# Fitting an antibody to an AlpA family phage regulatory protein

How can an antibody grip a surface where charged side chains sit beside neutral amides, exposed backbone and proline rings? Polar groups need partners to replace the water they give up, while nonpolar patches need a close fit. This is the problem posed by a site on the target, an AlpA family phage regulatory protein from Betaproteobacteria.

Target sequence: MMDKLKLYLDMPELIIATTLAETTIQKMIRDNEFPAPRQIAGRRVGWLVDEVKEWARTRPKSELPPPPNTGAKKPGRGRPQSPRDDQKGA

Starting antibody Fv: VH: EVQLVESGGGLIQPGGSLRLSCAASGFTFSSYAMSWVRQAPGKGLEWVSVIYLDGSTKYADSVKGRFTISRDNSKNTLYLQMSSLRAEDTAVYYCARDRLRRLDYWGQGTMVTVSS VL: DIQMTQSPFTLSASVGDRVTITCRASQSISNYLNWYQQKPGKAPKLLIYASDFLQSGVPSRFSGSESGTDFTLTISSLQPEDFATYYCQQYYSKSFTFGQGTKVEIK

Co-folded model of the target and the binder:
């Protein structure tokens, strides 16, 4: 009945929940860009679900370029310009 | 209740040294980055320095090489060692809890006056 | 360094007015912008983080928005306790920078 009330994530759950690799999460914690874990008992640590959710909600929108025909600032490349995917998405 | 209390400000001559302290309570001090921010009289805010959970640090260019931020997690205390002080270092110095690069709690500030 | 340019420097308004304050970044900073309120003789208080997220305990008359490198703090109906100086702060860089501040004064 109370199984949907989850207070903490462990690292494997955090990787699944965020789609980030462990090494990325650890770097973001060091850089003050991801919530630090809480000590739960002894050496066990966990991440408060509410802190992770708040972090997730505040992620900026993606800066990936729109589909192809807007990325033409770079000098020509050895690879042929993507025939469709770079320009198709336009 | 999160509290941050700065101390150690005062009047000092140019070229002098001073150490500021910030006593923290009401939260797990070792779980947060901490920053110093200063404000010259009648002027705006200027970030000074940050210390992260792993002890790494970052400084504003205006103080780099002259100021050292440090922390003692066993005493819940943040420090700013200031040396080679200049008139332009005259300011109220605030410590602030740095949660995900948000300065979400601030102390009352301590005044440092650098004057001949 | 990322420069943050606030405007106006001073703003006169009456209780009940809608107030807007603008902050422009010298480069793209995504949504990595905070707003602070400072009353005379007091420490700053965080109002808004991530450009438009309200800090806990801050009244809902405060809101933030962004368009490109322009960021806006809005007070929908100014109250007597809102007369203060407001600062933006970018946190895109590990070296934070603040805007110069906007003083909101009673008209």
């Amino acid at each position: 009945m109370m199984d949907k009330l989850k207070l903490y994530l462990d690292m494997p759950e955090l990787i699944i929940a965020t789609t980030l690799a462990e090494t990325t999460i650890q770097k973001m914690i060091r850089d003050n860009e991801f919530p630090a874990p809480r000590q739960i008992a002894g050496r066990r640590v966990g991440w408060l679900v509410d802190e992770v959710k708040e972090w997730a909600r505040t992620r900026p929108k993606s800066e990936l370029p729109p589909p192809p025909n807007t990325g033409a600032k770079k000098p020509g490349r050895g690879r042929p310009q993507s025939p469709r995917d770079d320009q198709k998405g336009a | 209740e999160v509290q941050l209390v700065e101390s150690g400000g005062g009047l000092i001559q140019p070229g002098g040294s001073l150490r500021l302290s910030c006593a923290a309570s009401g939260f797990t001090f070792s779980s947060y980055a901490m920053s110093w921010v200063r404000q010259a009289p009648g002027k705006g805010l200027e970030w000074v320095s940050v210390i992260y959970l792993d002890g790494s640090t970052k400084y504003a260019d205006s103080v780099k090489g002259r100021f050292t931020i440090s922390r003692d997690n066993s005493k819940n205390t943040l420090y700013l060692q200031m040396s080679s002080l200049r008139a332009e270092d005259t300011a109220v110095y605030y410590c602030a809890r740095d949660r995900l690069r948000r300065l979400d709690y601030w102390g009352q500030g301590t005044m440092v006056t650098v004057s001949s | 360094d990322i420069q943050m340019t606030q405007s106006p420097f001073t703003l006169s308004a009456s209780v009940g007015d809608r107030v807007t304050i603008t902050c422009r970044a010298s480069q793209s900073i995504s949504n990595y912008l905070n707003w602070y309120q400072q009353k005379p003789g007091k420490a700053p208080k965080l109002l808004i983080y991530a450009s438009d997220f309200l800090q806990s305990g801050v009244p809902s008359r405060f809101s933030g928005s962004e368009s490109g490198t322009d960021f806006t703090l809005t007070i929908s109906s100014l109250q007597p306790e809102d007369f203060a100086t407001y600062y933006c702060q970018q946190y895109y860089s590990k070296s934070f920078t603040f805007g110069q501040g906007t003083k909101v004064e009673i008209k």

Every structure and outcome here is a computer prediction, with no laboratory measurement behind it. Antibody residues are marked heavy or light and numbered sequentially along each chain, and the CDRs are the antibody's binding loops. Each candidate is made from the running best, initially the starting design, and compared with it.

## 1. What do heavy A33Q in CDR-H1 and light S30I in CDR-L1 do together?

The modelled interaction gets far weaker, and neither mutation is kept. In the starting design, heavy Ala33 rests against target Asn32 and light Ser30 against target Pro60. Both replacements are bulkier, so crowding is plausible. However, the candidate cannot be placed reliably on the target, and neither mutation can be blamed alone.

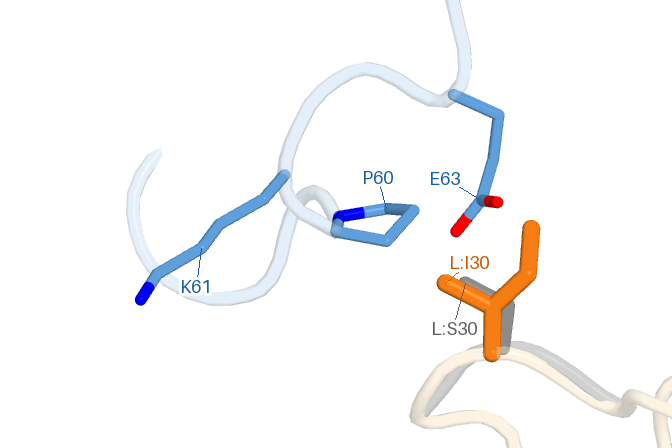
Light S30I is laid onto the earlier pose, with the old side chain gray, the new one orange, and target Pro60, Lys61 and Glu63 blue. In every panel, a dashed line is a polar contact in that particular model; only those that persist from model to model count as bonds in the text.

## 2. What happens when light N31D puts an acid in CDR-L1?

It weakens the modelled interaction and is dropped. Light Asn31 hydrogen-bonds to the backbone of target Thr58 and lies against target Pro60. Aspartate keeps only the proline contact, and the pose shifts. An amide can donate a hydrogen bond to a backbone carbonyl whereas a carboxylate cannot, which probably explains the loss.

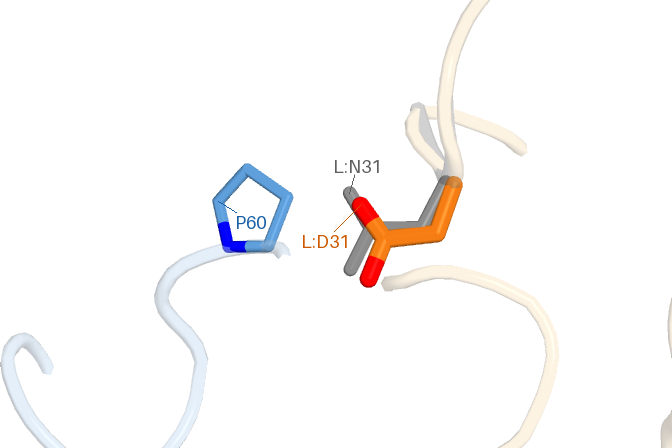
Light N31D appears beside target Pro60, with the old binder laid onto the new pose.

## 3. How does heavy D98S in CDR-H3 fare?

The modelled interaction becomes much weaker, so aspartate stays. Heavy Asp98 hydrogen-bonds to target Asn32 through both its backbone and its side chain. Serine is shorter and uncharged and may be unable to maintain that arrangement, although this candidate's pose is too uncertain to show its contacts.

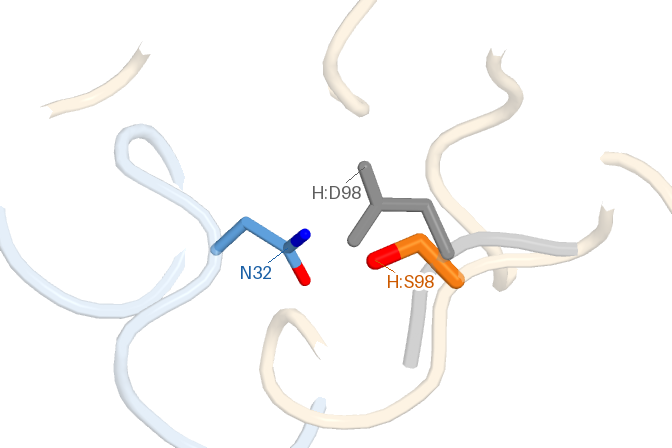
Heavy D98S is laid onto the earlier pose near target Asn32.

## 4. What follows from shortening a CDR-H3 side chain with heavy R99S?

A weaker modelled interaction follows, and the mutation is discarded. Heavy Arg99 forms a salt bridge with target Glu54. Serine loses it and only grazes target Asn32 in a shifted pose. It seems too short to reach the acidic face of the target's helix.

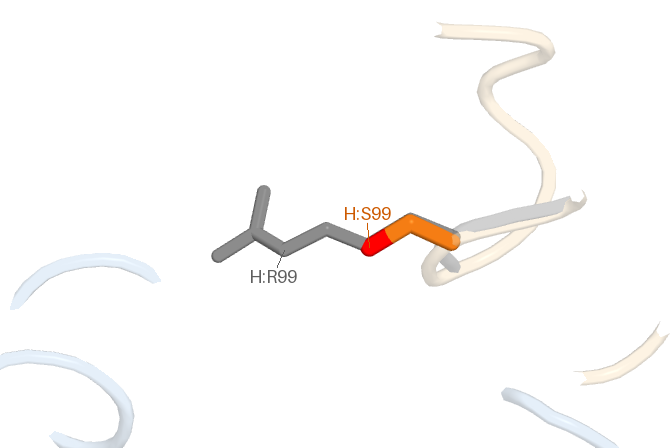
Heavy R99S is shown with the old binder laid onto the new pose and no target residue near enough to draw.

## 5. What does the framework mutation light Y49T change?

The modelled interaction stays about the same, and the starting design remains the running best. Light Tyr49 hydrogen-bonds to target Glu54 and leans on both that residue and target Thr58, whereas threonine merely brushes Thr58. Light Phe53 gains a contact with target Glu54, which may offset the loss.

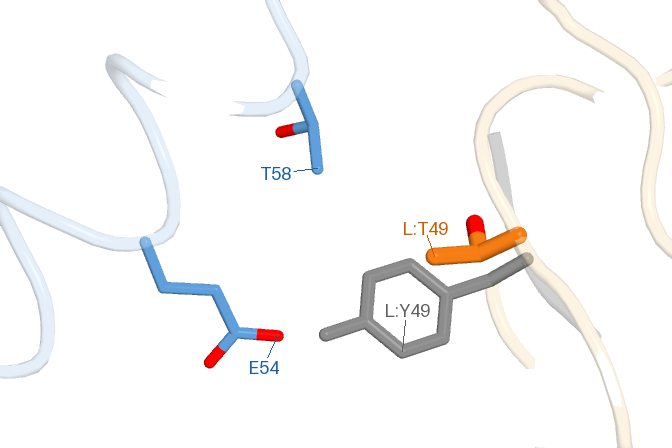
Light Y49T is shown with target Glu54 and Thr58.

## 6. What comes of adding a charge to CDR-H2 with heavy L53R?

The modelled interaction gets stronger, making this candidate the running best. Heavy Leu53 hardly reaches target Ala36, while arginine settles against it. No salt bridge appears, so the gain may come from arginine's longer side chain, whose methylene groups can cover a small nonpolar residue while its charged tip stays in water.

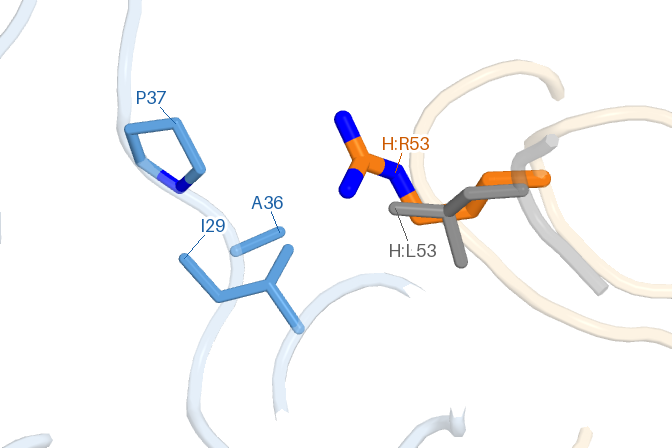
Heavy L53R is shown with target Ile29, Ala36 and Pro37.

## 7. How does CDR-H3 respond to the aromatic ring of heavy L100F?

The modelled interaction weakens, and leucine is retained. Heavy Leu100 makes a hydrogen bond from its backbone to target Asn32 and nestles against target Glu33, Phe34 and Pro35. Phenylalanine keeps all of this and also presses against Asn32, while heavy Arg99 gains a salt bridge with target Glu51. These contacts do not explain the decline, though the rigid ring may fit less comfortably.

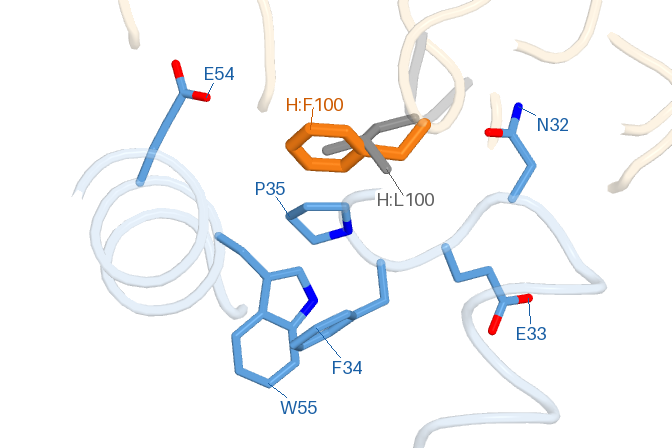
Heavy L100F is shown among target Asn32, Glu33, Phe34, Pro35, Glu54 and Trp55.

## 8. Does removing a framework hydroxyl with light Y49F matter?

The modelled interaction is essentially unchanged, so the mutation is not adopted. Phenylalanine preserves the contact with target Thr58 but loses tyrosine's hydrogen bond to target Glu54. Together with light Y49T, this suggests that the bond contributes little, perhaps because water serves the glutamate equally well.

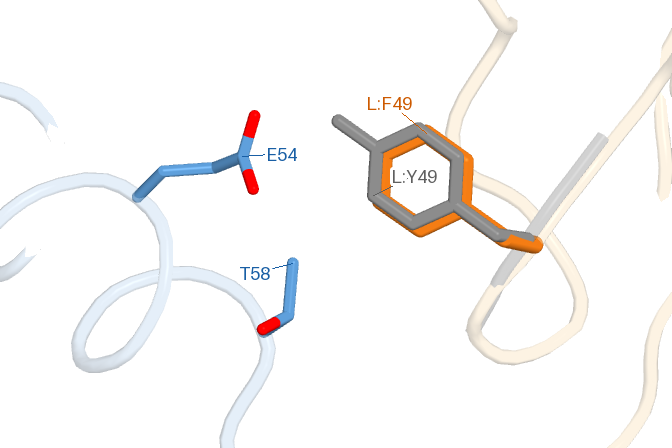
Light Y49F is shown with target Glu54 and Thr58.

## 9. What does the extra methyl group of light S30T do in CDR-L1?

It leaves the modelled interaction about level, and serine stays. Both side chains sit against target Pro60, and the added methyl group finds no new partner. This position appears to tolerate a small increase in size without benefiting from it.

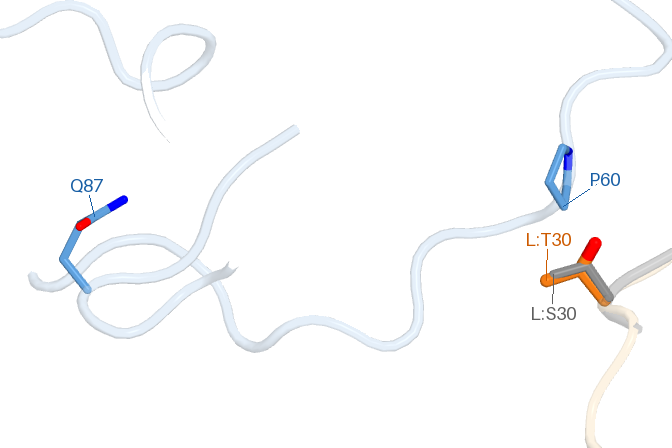
Light S30T is shown with target Pro60 and Gln87.

## 10. What if heavy R99Y trades a charge for a ring in CDR-H3?

The modelled interaction strengthens, and the mutation joins heavy L53R in the running best. Arginine's salt bridge with target Glu54 gives way to a hydrogen bond from tyrosine to target Glu51. Positive charge is evidently not required here. Tyrosine still reaches an acidic partner, and with fewer rotatable bonds it may cost less to hold in place.

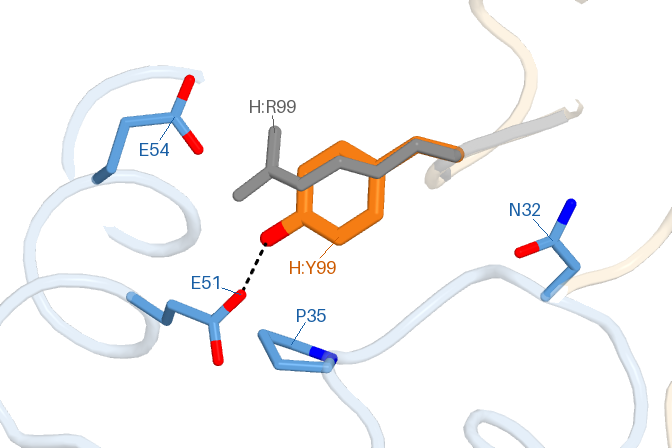
Heavy R99Y is shown with target Asn32, Pro35, Glu51 and Glu54.

## 11. How does an amide compare at that position, in heavy Y99N?

The modelled interaction is weaker, so tyrosine stays. Asparagine loses the bond to target Glu51 and makes only glancing contact with target Asn32, while heavy Leu100 loses its contact with target Glu33. As with serine, being polar seems insufficient when the side chain cannot reach a glutamate.

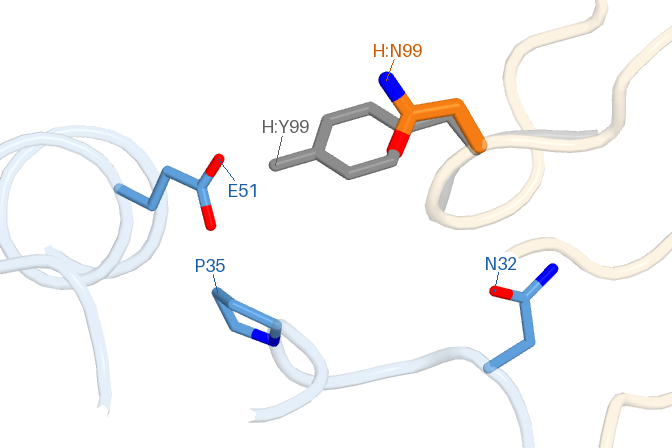
Heavy Y99N is shown with target Asn32, Pro35 and Glu51.

## 12. What is the effect of a negative charge in CDR-H1, from heavy S31D?

There is no appreciable change in the modelled interaction, and the running best stands. Heavy Ser31 only skims target Ala36. Aspartate does the same and also brushes target Arg38 without forming a salt bridge. The position is probably too peripheral for the opposite charges to pair firmly.

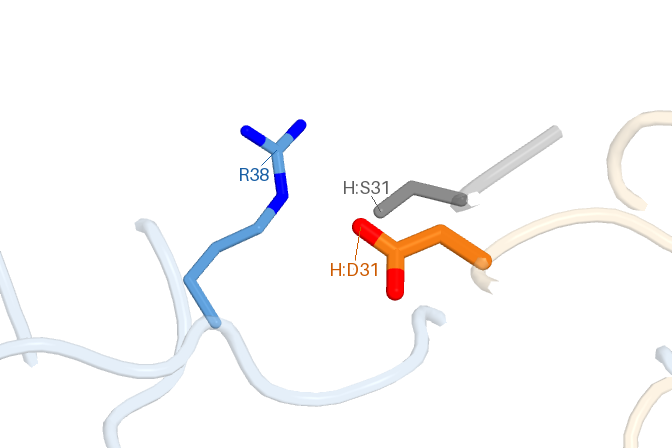
Heavy S31D is shown near target Arg38.

## 13. What happens when heavy D98A trims a CDR-H3 side chain to a methyl group?

The modelled interaction weakens sharply, and the candidate is set aside. Aspartate's hydrogen bonds to target Asn32 vanish, leaving a faint touch, and the pose shifts. Asn32 also loses its contact with heavy Ala33 and its bond to the backbone of heavy Leu100. These wider losses suggest that heavy Asp98 positions the target's asparagine for other partners.

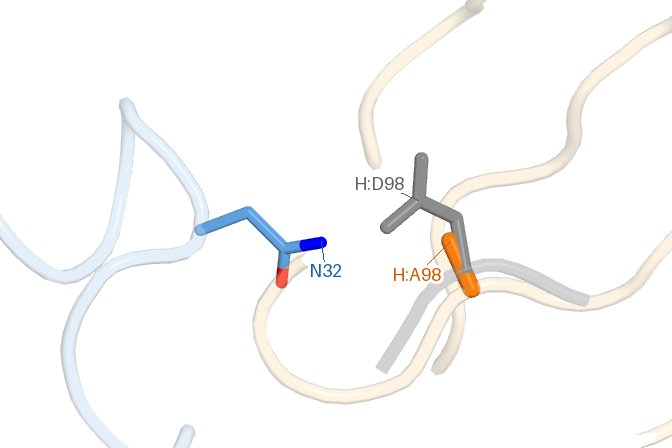
Heavy D98A is shown with target Asn32.

## 14. How do heavy L100V in CDR-H3 and light F53L in CDR-L2 fare as a pair?

They make the modelled interaction stronger, and both enter the running best. Heavy Val100 retains the backbone bond to target Asn32 and the fit against target Glu33, Phe34 and Pro35. Light Leu53 lies along target Arg57 and Thr58, as phenylalanine did. Elsewhere, heavy Tyr99 gains packing against target Glu51, and light Ser30 loses its contact with target Pro60.

Smaller nonpolar side chains may let the surfaces settle together better, but the gain cannot be assigned to either mutation alone.

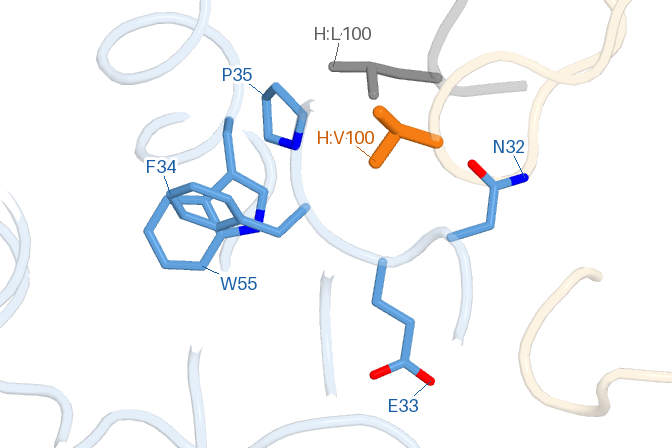
Heavy L100V is shown with target Asn32, Glu33, Phe34, Pro35 and Trp55.

## 15. What does a branched polar side chain do in CDR-H3, with heavy D98T?

It gives a far weaker modelled interaction, and aspartate is kept. Threonine loses the hydrogen bonds to target Asn32 and scarcely meets it. Heavy Ala33 loses its contact with that residue too, heavy Val100 loses its backbone bond to it, and heavy Tyr52 no longer rests on target Asp31. Serine, alanine and threonine all fare badly, which points to a need for aspartate's particular shape and hydrogen-bond acceptors.

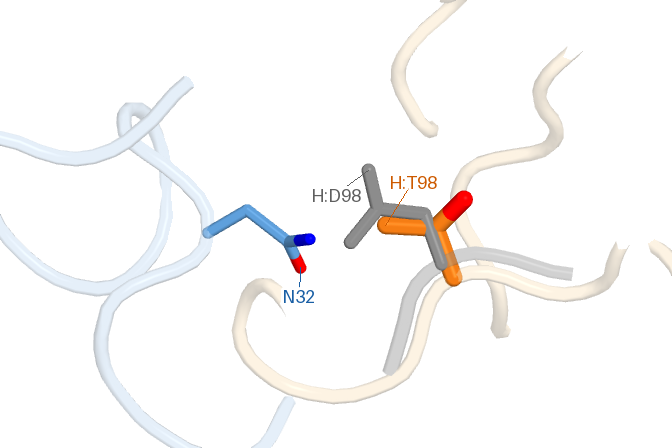
Heavy D98T is shown with target Asn32.

## 16. Does heavy K58H in CDR-H2 make a difference?

The modelled interaction holds roughly steady, and lysine remains. Heavy Lys58 has only marginal contact with target Lys88, and histidine has no consistent target partner. Although the pose shifts, neither side chain seems to contribute much.

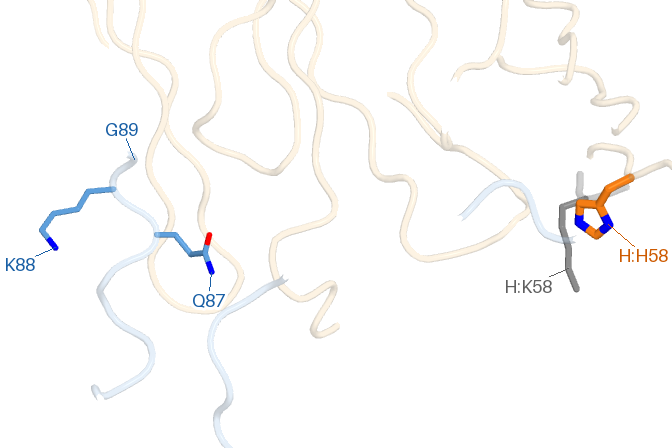
Heavy K58H is shown with target Gln87, Lys88 and Gly89.

## 17. What results from combining heavy V100A and heavy R101L in CDR-H3?

The modelled interaction gets much weaker, and both mutations are rejected. Backbone bonds to target Asn32 survive at both positions, but alanine gives up valine's packing against target Glu33, Phe34 and Pro35. Leucine touches target Asn32 and Glu33, yet lacks arginine's salt bridge with Glu33 and its hydrogen bond to the backbone of target Asp31. Lost packing, lost polar bonds or both could be responsible.

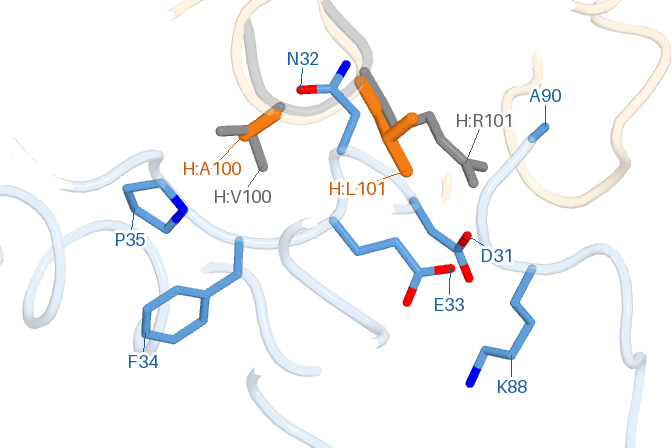
Heavy V100A and R101L are shown with target Asp31, Asn32, Glu33, Phe34, Pro35, Lys88 and Ala90.

## The resulting design

Candidate 14 is the best overall, carrying heavy L53R, R99Y and L100V together with light F53L. Its modelled interaction is far stronger than that of the starting design, and its interface is predicted with confidence.

Final sequences: VH: EVQLVESGGGLIQPGGSLRLSCAASGFTFSSYAMSWVRQAPGKGLEWVSVIYRDGSTKYADSVKGRFTISRDNSKNTLYLQMSSLRAEDTAVYYCARDYVRRLDYWGQGTMVTVSS VL: DIQMTQSPFTLSASVGDRVTITCRASQSISNYLNWYQQKPGKAPKLLIYASDLLQSGVPSRFSGSESGTDFTLTISSLQPEDFATYYCQQYYSKSFTFGQGTKVEIK

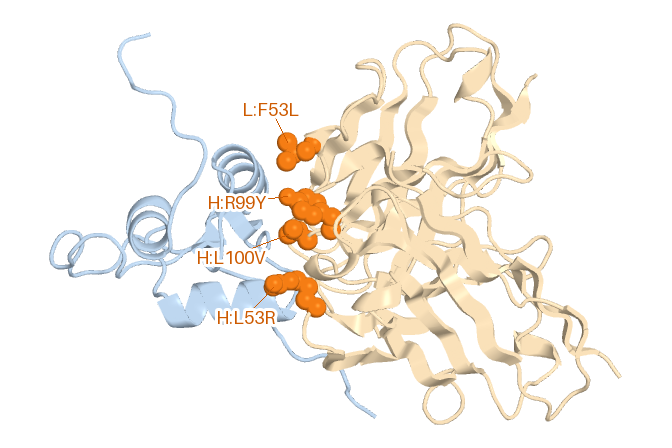
The final complex shows the target in pale blue and the binder in pale orange, with side chains that differ from the start as orange spheres.

## What this target wants from a binder

The predictions favor an interface centred on target Asn32. Heavy Asp98 hydrogen-bonds to it, as do the backbones of heavy Val100 and Arg101, while heavy Ala33 and Tyr52 lie against it. Nearby, heavy Arg101 pairs with target Glu33 and light Lys94 with target Asp31, although no candidate isolates the value of either salt bridge.

Around this centre, the predictions favor a long polar side chain at heavy position 99, best of those tried being tyrosine directed at target Glu51. They also favor arginine at heavy position 53 against target Ala36, and a hydrogen-bond donor such as asparagine at light position 31 for the backbone of target Thr58. Medium-sized aliphatic side chains suit heavy position 100 and light position 53, with valine and leucine supported only as a pair.

The predictions argue against replacing heavy Asp98, putting a short side chain at heavy position 99, placing phenylalanine at heavy position 100 or making light position 31 acidic. They also disfavor heavy A33Q with light S30I, and heavy V100A with R101L. The single mutations tried at light positions 30 and 49 and heavy positions 31 and 58 make little predicted difference, so these sites appear to allow some variation, provided the network around target Asn32 stays intact.